Engineer: The target is acyl carrier protein from Bacillota.

Target sequence: MMHFNDRQLDFLKAEFGKTREDVDAMSEDELLELSDACFDIELEGDIGEGSKMPDRCGIAASIVDLISTAGNEDL

Starting minibinder: MDKEAFLKVLMATLRHLERFAEENPPLSERAARIKAEFRKGSFSEEELREIARQVLSLTESLIAVAGEKDRKGLIALRRMFIRKVRKAA

Here is the predicted structure of the unmutated complex.
């Protein structure tokens, strides 16, 4: 089980229509697909020092981080 | 090549890799050297491809020293990186 915070869950619901139950049921492959989609959203923002980035792009980046670093925990 | 998109992929990927490199000072230093390349501001296609090779090499080095916990995440990040740079190339 991934430990998404409230902002990440709000984002997943807003952007993909996914509830906590939906993400808790995702397979490893589905989580990787989600991460790939989040990476695309991250890339919509300006990246680099001093760049202004919409909140949604930053939240997307945090989800990519979470999925990447949680591979051994509850997947 | 879409240089702007390509550069964004390089920068975003490196940012994610920094999290894995935090525990390994030599690899963290390599990440910082690559990051410094981005300050140049203007790149030829050849320069961007070379930076991409450096990002990939760093990813492979991290995979090689990764514990079981990190290895799956790094392999997934590598896959995403390759797909996105190919899309931008």
């Amino acid at each position: 089980m991934m430990h998404f915070n409230d902002r990440q869950l709000d984002f997943l619901k807003a952007e993909f229509g996914k509830t906590r139950e939906d993400v808790d049921a995702m397979s490893e492959d589905e989580l990787l697909e989600l991460s790939d989609a989040c990476f695309d959203i991250e890339l919509e923002g300006d990246i680099g020092e001093g760049s202004k980035m919409p909140d949604r792009c930053g939240i997307a980046a945090s989800i990519v981080d979470l999925i990447s670093t949680a591979g051994n925990e509850d997947l | 090549m879409d240089k702007e998109a390509f550069l964004k992929v390089l920068m975003a990927t490196l940012r994610h890799l920094e999290r894995f490199a935090e525990e390994n000072p030599p690899l963290s230093e390599r990440a910082a050297r690559i990051k410094a390349e981005f300050r140049k501001g203007s790149f030829s296609e050849e320069e961007l491809r070379e930076i991409a090779r450096q990002v990939l090499s760093l990813t492979e080095s991290l995979i090689a020293v990764a514990g079981e916990k990190d290895r799956k995440g790094l392999i997934a990040l590598r896959r995403m990186f390759i797909r996105k740079v190919r899309k931008a190339a």

All structures and binding outcomes here are predictions, not measurements.

The starting binder is our first reference. Its K8, in helix 1, hydrogen-bonds to the backbone of target L43 and G45 and rests against I47; its F20 lies against target S68 and T69. Characterise the outcome of K8E+F20M.

Analyst: Predicted binding is impaired. M20 keeps the same partners, while E8 shifts to target D46 and I47. Placing an acid beside D46 may be the cost, though neither swap is isolated.

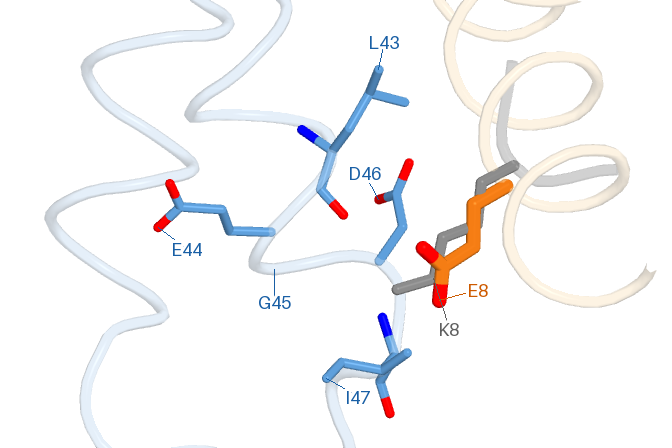
K8E beside target L43, G45, D46 and I47, with the old side chain gray, the new one orange and target residues blue. Here and below, any dashes link polar atoms that lie close in one sampled model; a bond that most other predictions lack is treated as absent in the text.

Engineer: Binder T13 grazes target F39, and binder E18 has no steady partner. Would T13S+E18A be a step backward?

Analyst: No, a predicted step forward, and it becomes the reference. Neither position gains contacts, but binder L77 now meets target S68, and binder R79 and R83 form salt bridges with target E33. The effect may be indirect.

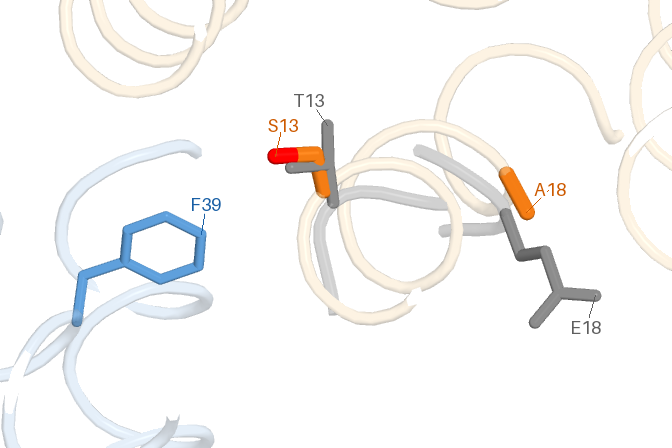
T13S+E18A with target F39.

Engineer: Binder V9 touches target L43, F20 touches target S68, and R79 pairs with target E33. Imagine V9T+F20M+R79K: how would affinity compare?

Analyst: Predicted affinity is far lower than the reference's. M20 touches target S68 and T69, but T9 only brushes L43, K79 is unpaired, and binder H16 leaves target F39. Looser hydrophobic packing may contribute.

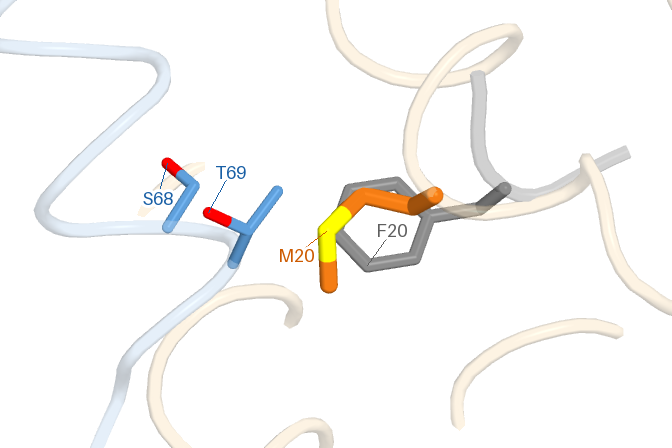
F20M with target S68 and T69.

Engineer: In binder helix 4, M80 lies against target S35, D36 and F39, while K84 bridges to target D36 and D40 and touches F39. Binder F20 meets target S68. How does F20S+M80Y+K84H change binding?

Analyst: It erodes modelled binding. Y80 adds hydrogen bonds and H84 bonds to target D40, but the lysine's salt bridges vanish and S20 only skims target T69. Those losses plausibly outweigh the gains.

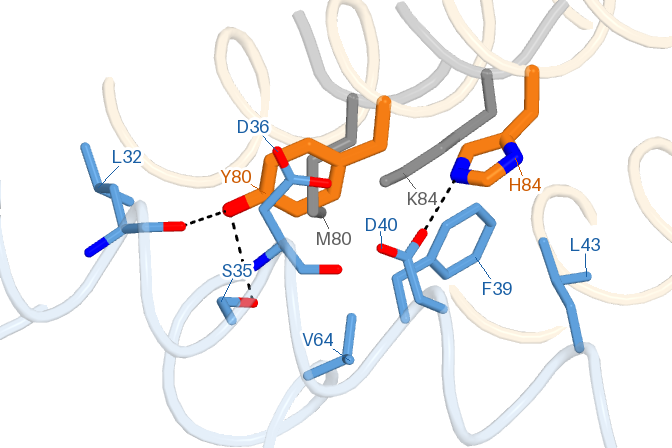
M80Y+K84H with target L32, S35, D36, F39, D40 and L43.

Engineer: Binder R33 and E37, in helix 2, have no steady target contact. Does R33E+E37L retain less affinity than the reference?

Analyst: No, it is predicted to retain about the same, so the reference stays. Neither new side chain engages the target, which probably explains the tolerance.

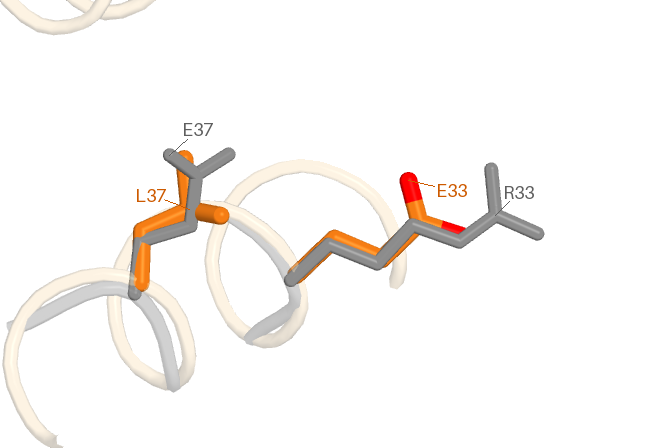
R33E+E37L, with no target residue close enough to draw.

Engineer: Binder V9 touches target L43, G73 grazes target S68, and R83 pairs with target E33 and D36. V9G+G73S+R83K: keep or toss?

Analyst: Toss; predicted binding worsens sharply. The binder cannot be placed reliably, so there are no contacts to explain why.

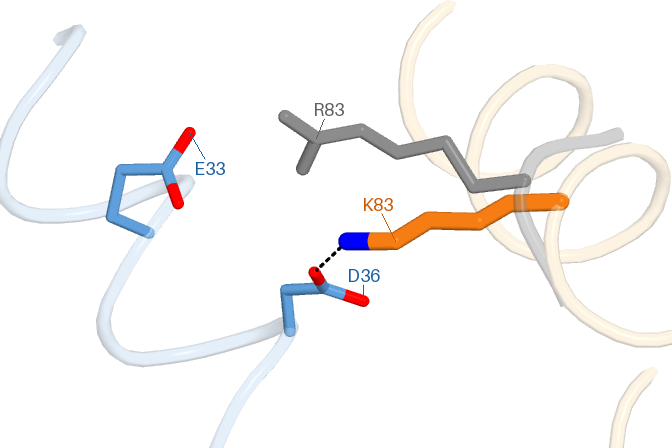
R83K with target E33 and D36.

Engineer: Binder V9 meets target L43, while S61, in binder helix 3, has no steady partner. Characterise V9I+S61N.

Analyst: Computed binding is essentially unchanged, and the reference stands. I9 still touches target L43, as suits a similar hydrophobic side chain, and N61 stays out of contact.

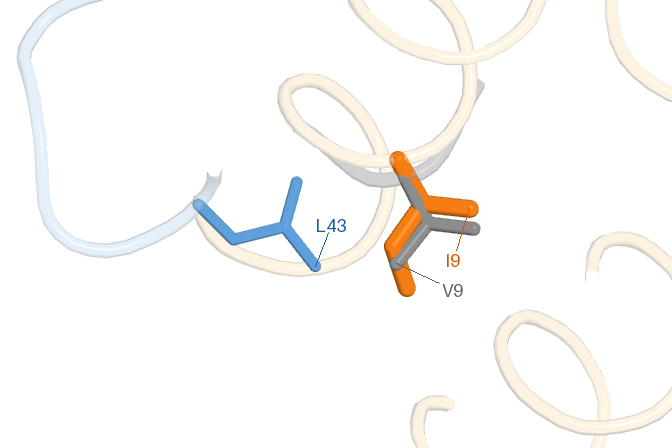
V9I with target L43.

Engineer: Binder K8 holds the target backbone at L43 and G45, and binder L77 touches target S68. Would K8R+L77H be a step backward?

Analyst: Yes, predicted binding worsens greatly. R8 preserves the lysine's contacts, but H77 leaves target S68 and binder V9 loses its packing against target L43. Suspicion falls on the more polar histidine, without proof.

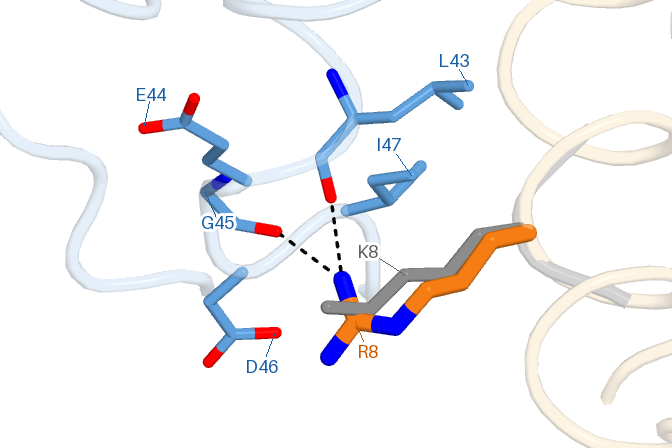
K8R with target L43, G45 and I47.

Engineer: Binder A12 and K84 both touch target F39, and K84 pairs with target D36 and D40. How would a version with A12Q+K84M compare?

Analyst: Its expected affinity is far lower, and no dependable bound arrangement emerges. Glutamine might crowd F39, and methionine cannot form salt bridges, but both explanations are conjecture.

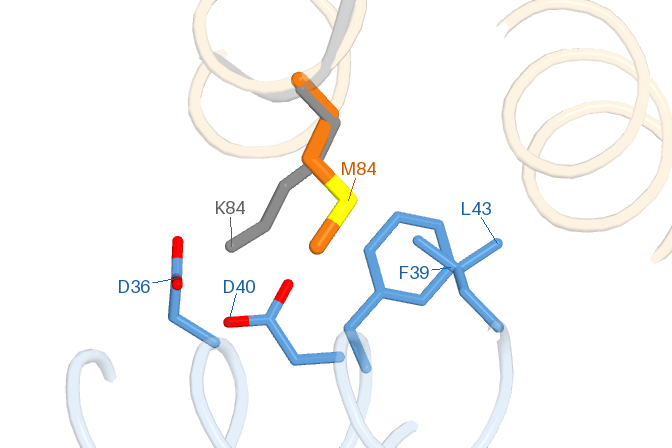
K84M, with the variant laid onto the earlier design's pose, beside target D36, F39, D40 and L43.

Engineer: Binder L77 meets target S68; M80 and K84 together cover target S35, D36, F39 and D40. Briefly, what does L77D+M80V+K84F do?

Analyst: It severely erodes predicted binding. D77 hydrogen-bonds to target S68, V80 keeps only F39, and F84 lies over target D36, F39, D40 and L43. Covering acids with an uncharged ring while adding another acid probably suits this surface poorly.

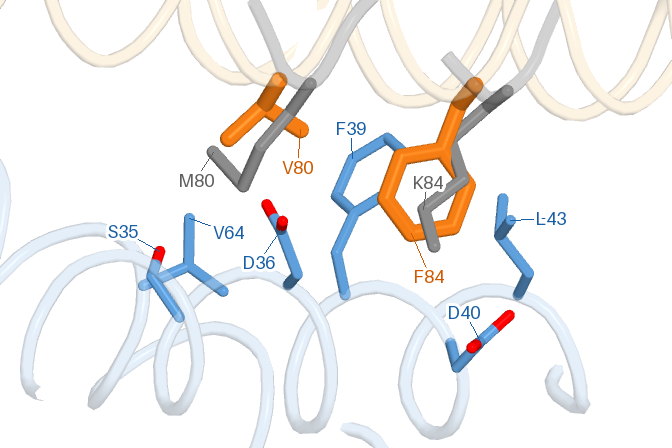
M80V+K84F with target S35, D36, F39, D40 and L43.

Engineer: Binder G73 skims target S68, and R83 bridges to target E33 and D36. Does G73S+R83H retain less affinity?

Analyst: Yes, far less in the prediction. S73 still only skims S68, H83 disengages, and binder R79 loses target E33. Either lost charge pairing or the added side chain at 73 could be responsible.

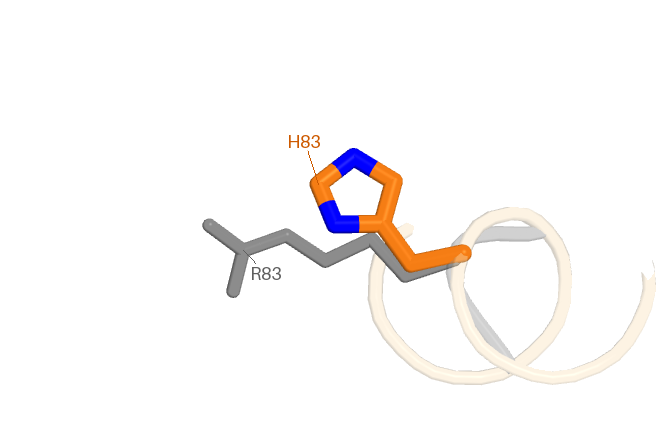
R83H, with the old binder laid onto the new pose and no target residue close enough to draw.

Engineer: Binder R15 pairs with target E42, D70 brushes target N72, and R83 pairs with target E33 and D36. R15L+D70V+R83Y: keep or toss?

Analyst: Toss; modelled binding is much worse. L15 and Y83 find no steady partners, and V70 just grazes target S68. Removing salt bridges from both contacting helices at once may be too costly.

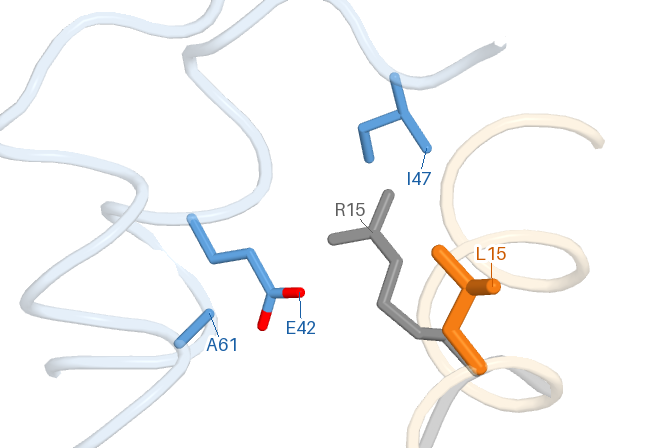
R15L with target E42, I47 and A61.

Engineer: Binder K69 rests against target N72, and G73 lightly touches target S68. Characterise K69F+G73Q.

Analyst: Predicted binding is badly impaired. F69 spreads over target A70, G71 and N72, and Q73 settles against S68, which binder L77 loses. The added bulk may disturb how helix 4 sits.

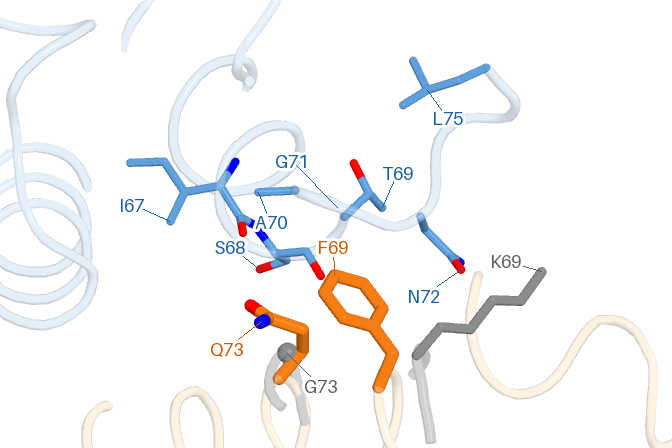
K69F+G73Q with target S68, A70, G71 and N72.

Engineer: Binder H16 nestles among target F39, E42, A61 and V64, hydrogen-bonding to E42 and D65. Binder K69 touches target N72. Would H16N+K69Q be a step backward?

Analyst: Yes, a large one in predicted binding, with no trustworthy placement of the binder. The smaller asparagine perhaps cannot reproduce the ring's combined packing and hydrogen bonding, though K69Q may contribute.

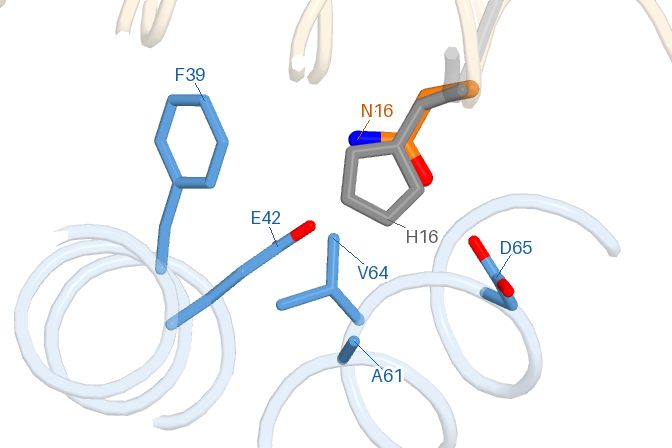
H16N with target F39, E42, A61, V64 and D65.

Engineer: Binder D70 grazes target N72, and R83 pairs with target E33 and D36. Imagine D70N+R83Q: how does affinity compare?

Analyst: Predicted affinity is comparable, and the reference stays. N70 still grazes N72, Q83 only brushes D36, and binder R19 gains a bridge to target D65. So losing R83's bridges seems insufficient by itself to explain the earlier drops.

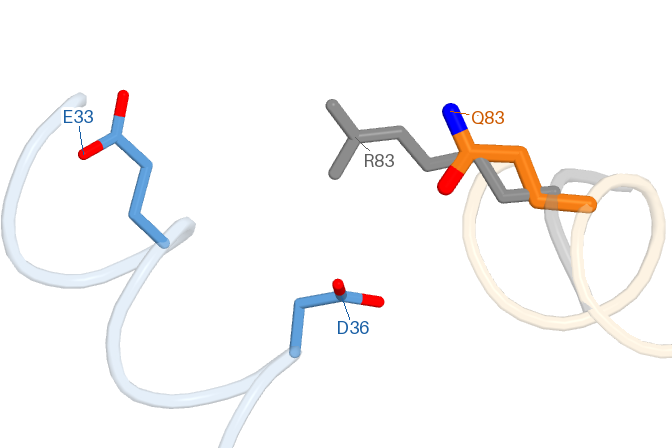
R83Q with target E33 and D36.

Engineer: In the reference, binder R19 touches target T69, and K72 scarcely reaches target E28. How does R19E+K72F change binding?

Analyst: It weakens computed binding. F72 gains packing against target E28 and L32, but E19 sits near target D65, where repulsion between like charges is a likely penalty.

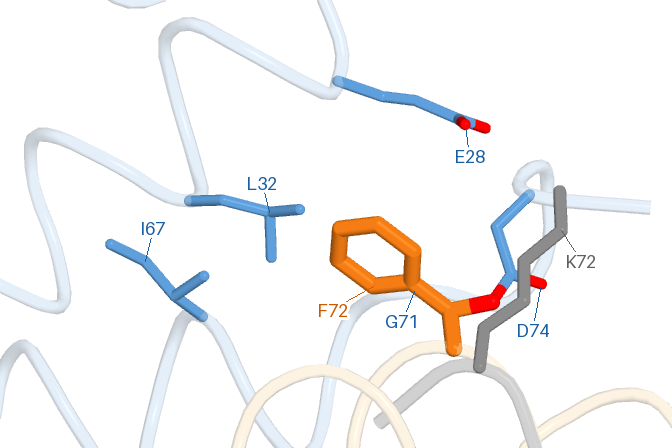
K72F with target E28 and L32.

Engineer: Binder V9 touches target L43; binder K35 and T59, in helices 2 and 3, lack steady partners. Does V9I+K35R+T59A retain less affinity?

Analyst: No, it is predicted to hold more, and becomes the reference. I9 only brushes target F39 and L43, while R35 and A59 remain unengaged. Binder R19 pairs with target D65 and binder A76 meets target L32, while the bridges to target E33 disappear. These contacts don't reveal which swap helps.

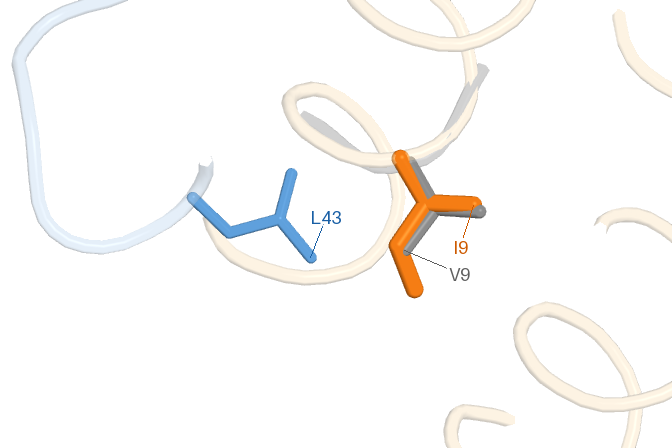
V9I with target L43.

Engineer: Binder R39 has no steady partner, and binder E68 skims target N72. R39E+E68P: keep or toss?

Analyst: Toss; predicted binding worsens. Neither new residue engages the target, so contacts explain little. Proline might distort helix 4, or the charge reversal might be unfavorable.

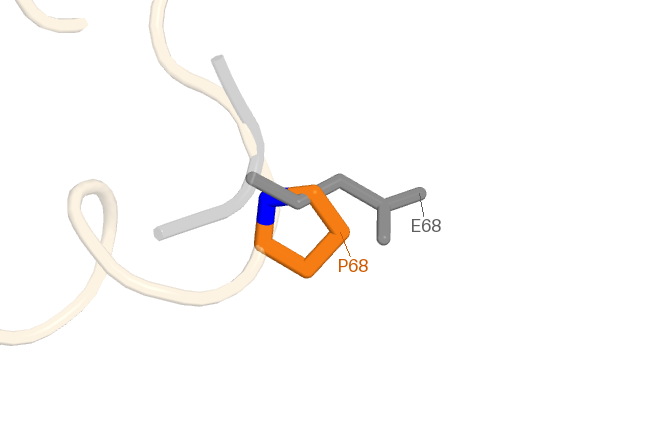
E68P, with no target residue close enough to draw.

Engineer: Binder P26 and R33, in helix 2, make no lasting target contact. Characterise P26R+R33E.

Analyst: Predicted binding is about unchanged in this trial, and the reference holds. Both positions remain off the interface, which is presumably why.

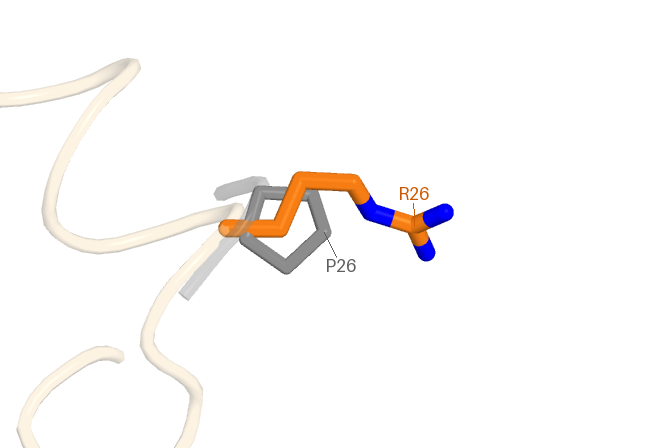
P26R, with no target residue close enough to draw.

Engineer: Which design is best overall?

Analyst: The one carrying T13S+E18A and V9I+K35R+T59A. It is predicted to bind far better than the start, with a confidently modelled interface.

Its sequence: MDKEAFLKILMASLRHLARFAEENPPLSERAARIRAEFRKGSFSEEELREIARQVLSLAESLIAVAGEKDRKGLIALRRMFIRKVRKAA

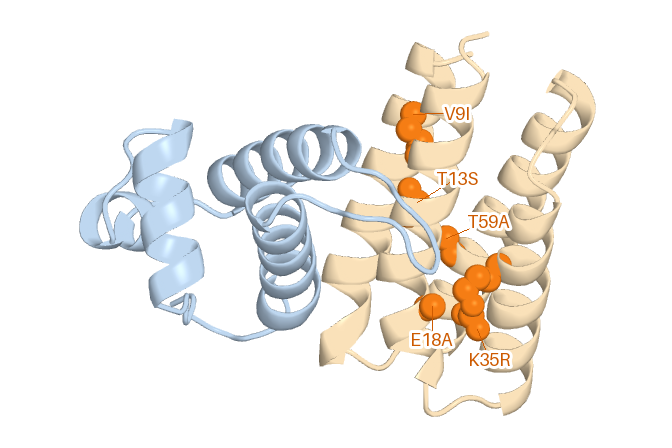
The whole final complex, with the target pale blue, the binder pale orange and side chains that differ from the start as orange spheres.

Engineer: What does this target want from a binder?

Analyst: The predictions favor helices 1 and 4 packing around target F39, with positive charges meeting the nearby acids. On the binder, that means a small A12 and a flexible, hydrophobic M80 against F39, plus H16, which also hydrogen-bonds to target E42 and D65. Nonpolar binder residues extend the patch: M11 on target I47, F20 and L77 on target S68, and A76 on target L32. Position 9 accepts valine or isoleucine.

Among the binder's basic residues, K8 holds the target backbone at L43 and G45, R15 pairs with target E42, R19 with D65, K72 with E28, and K84 with D36 and D40. Binder R83 pairs with target D36, although glutamine is tolerated alongside D70N.

The predictions disfavor acids at binder positions 8, 19 and 77, replacing H16, F20 or K84, and enlarging G73. Every trial combines swaps, so these preferences remain inferences. The predicted gains come from modest swaps at the edge of the interface or outside it, with the central residues left in place.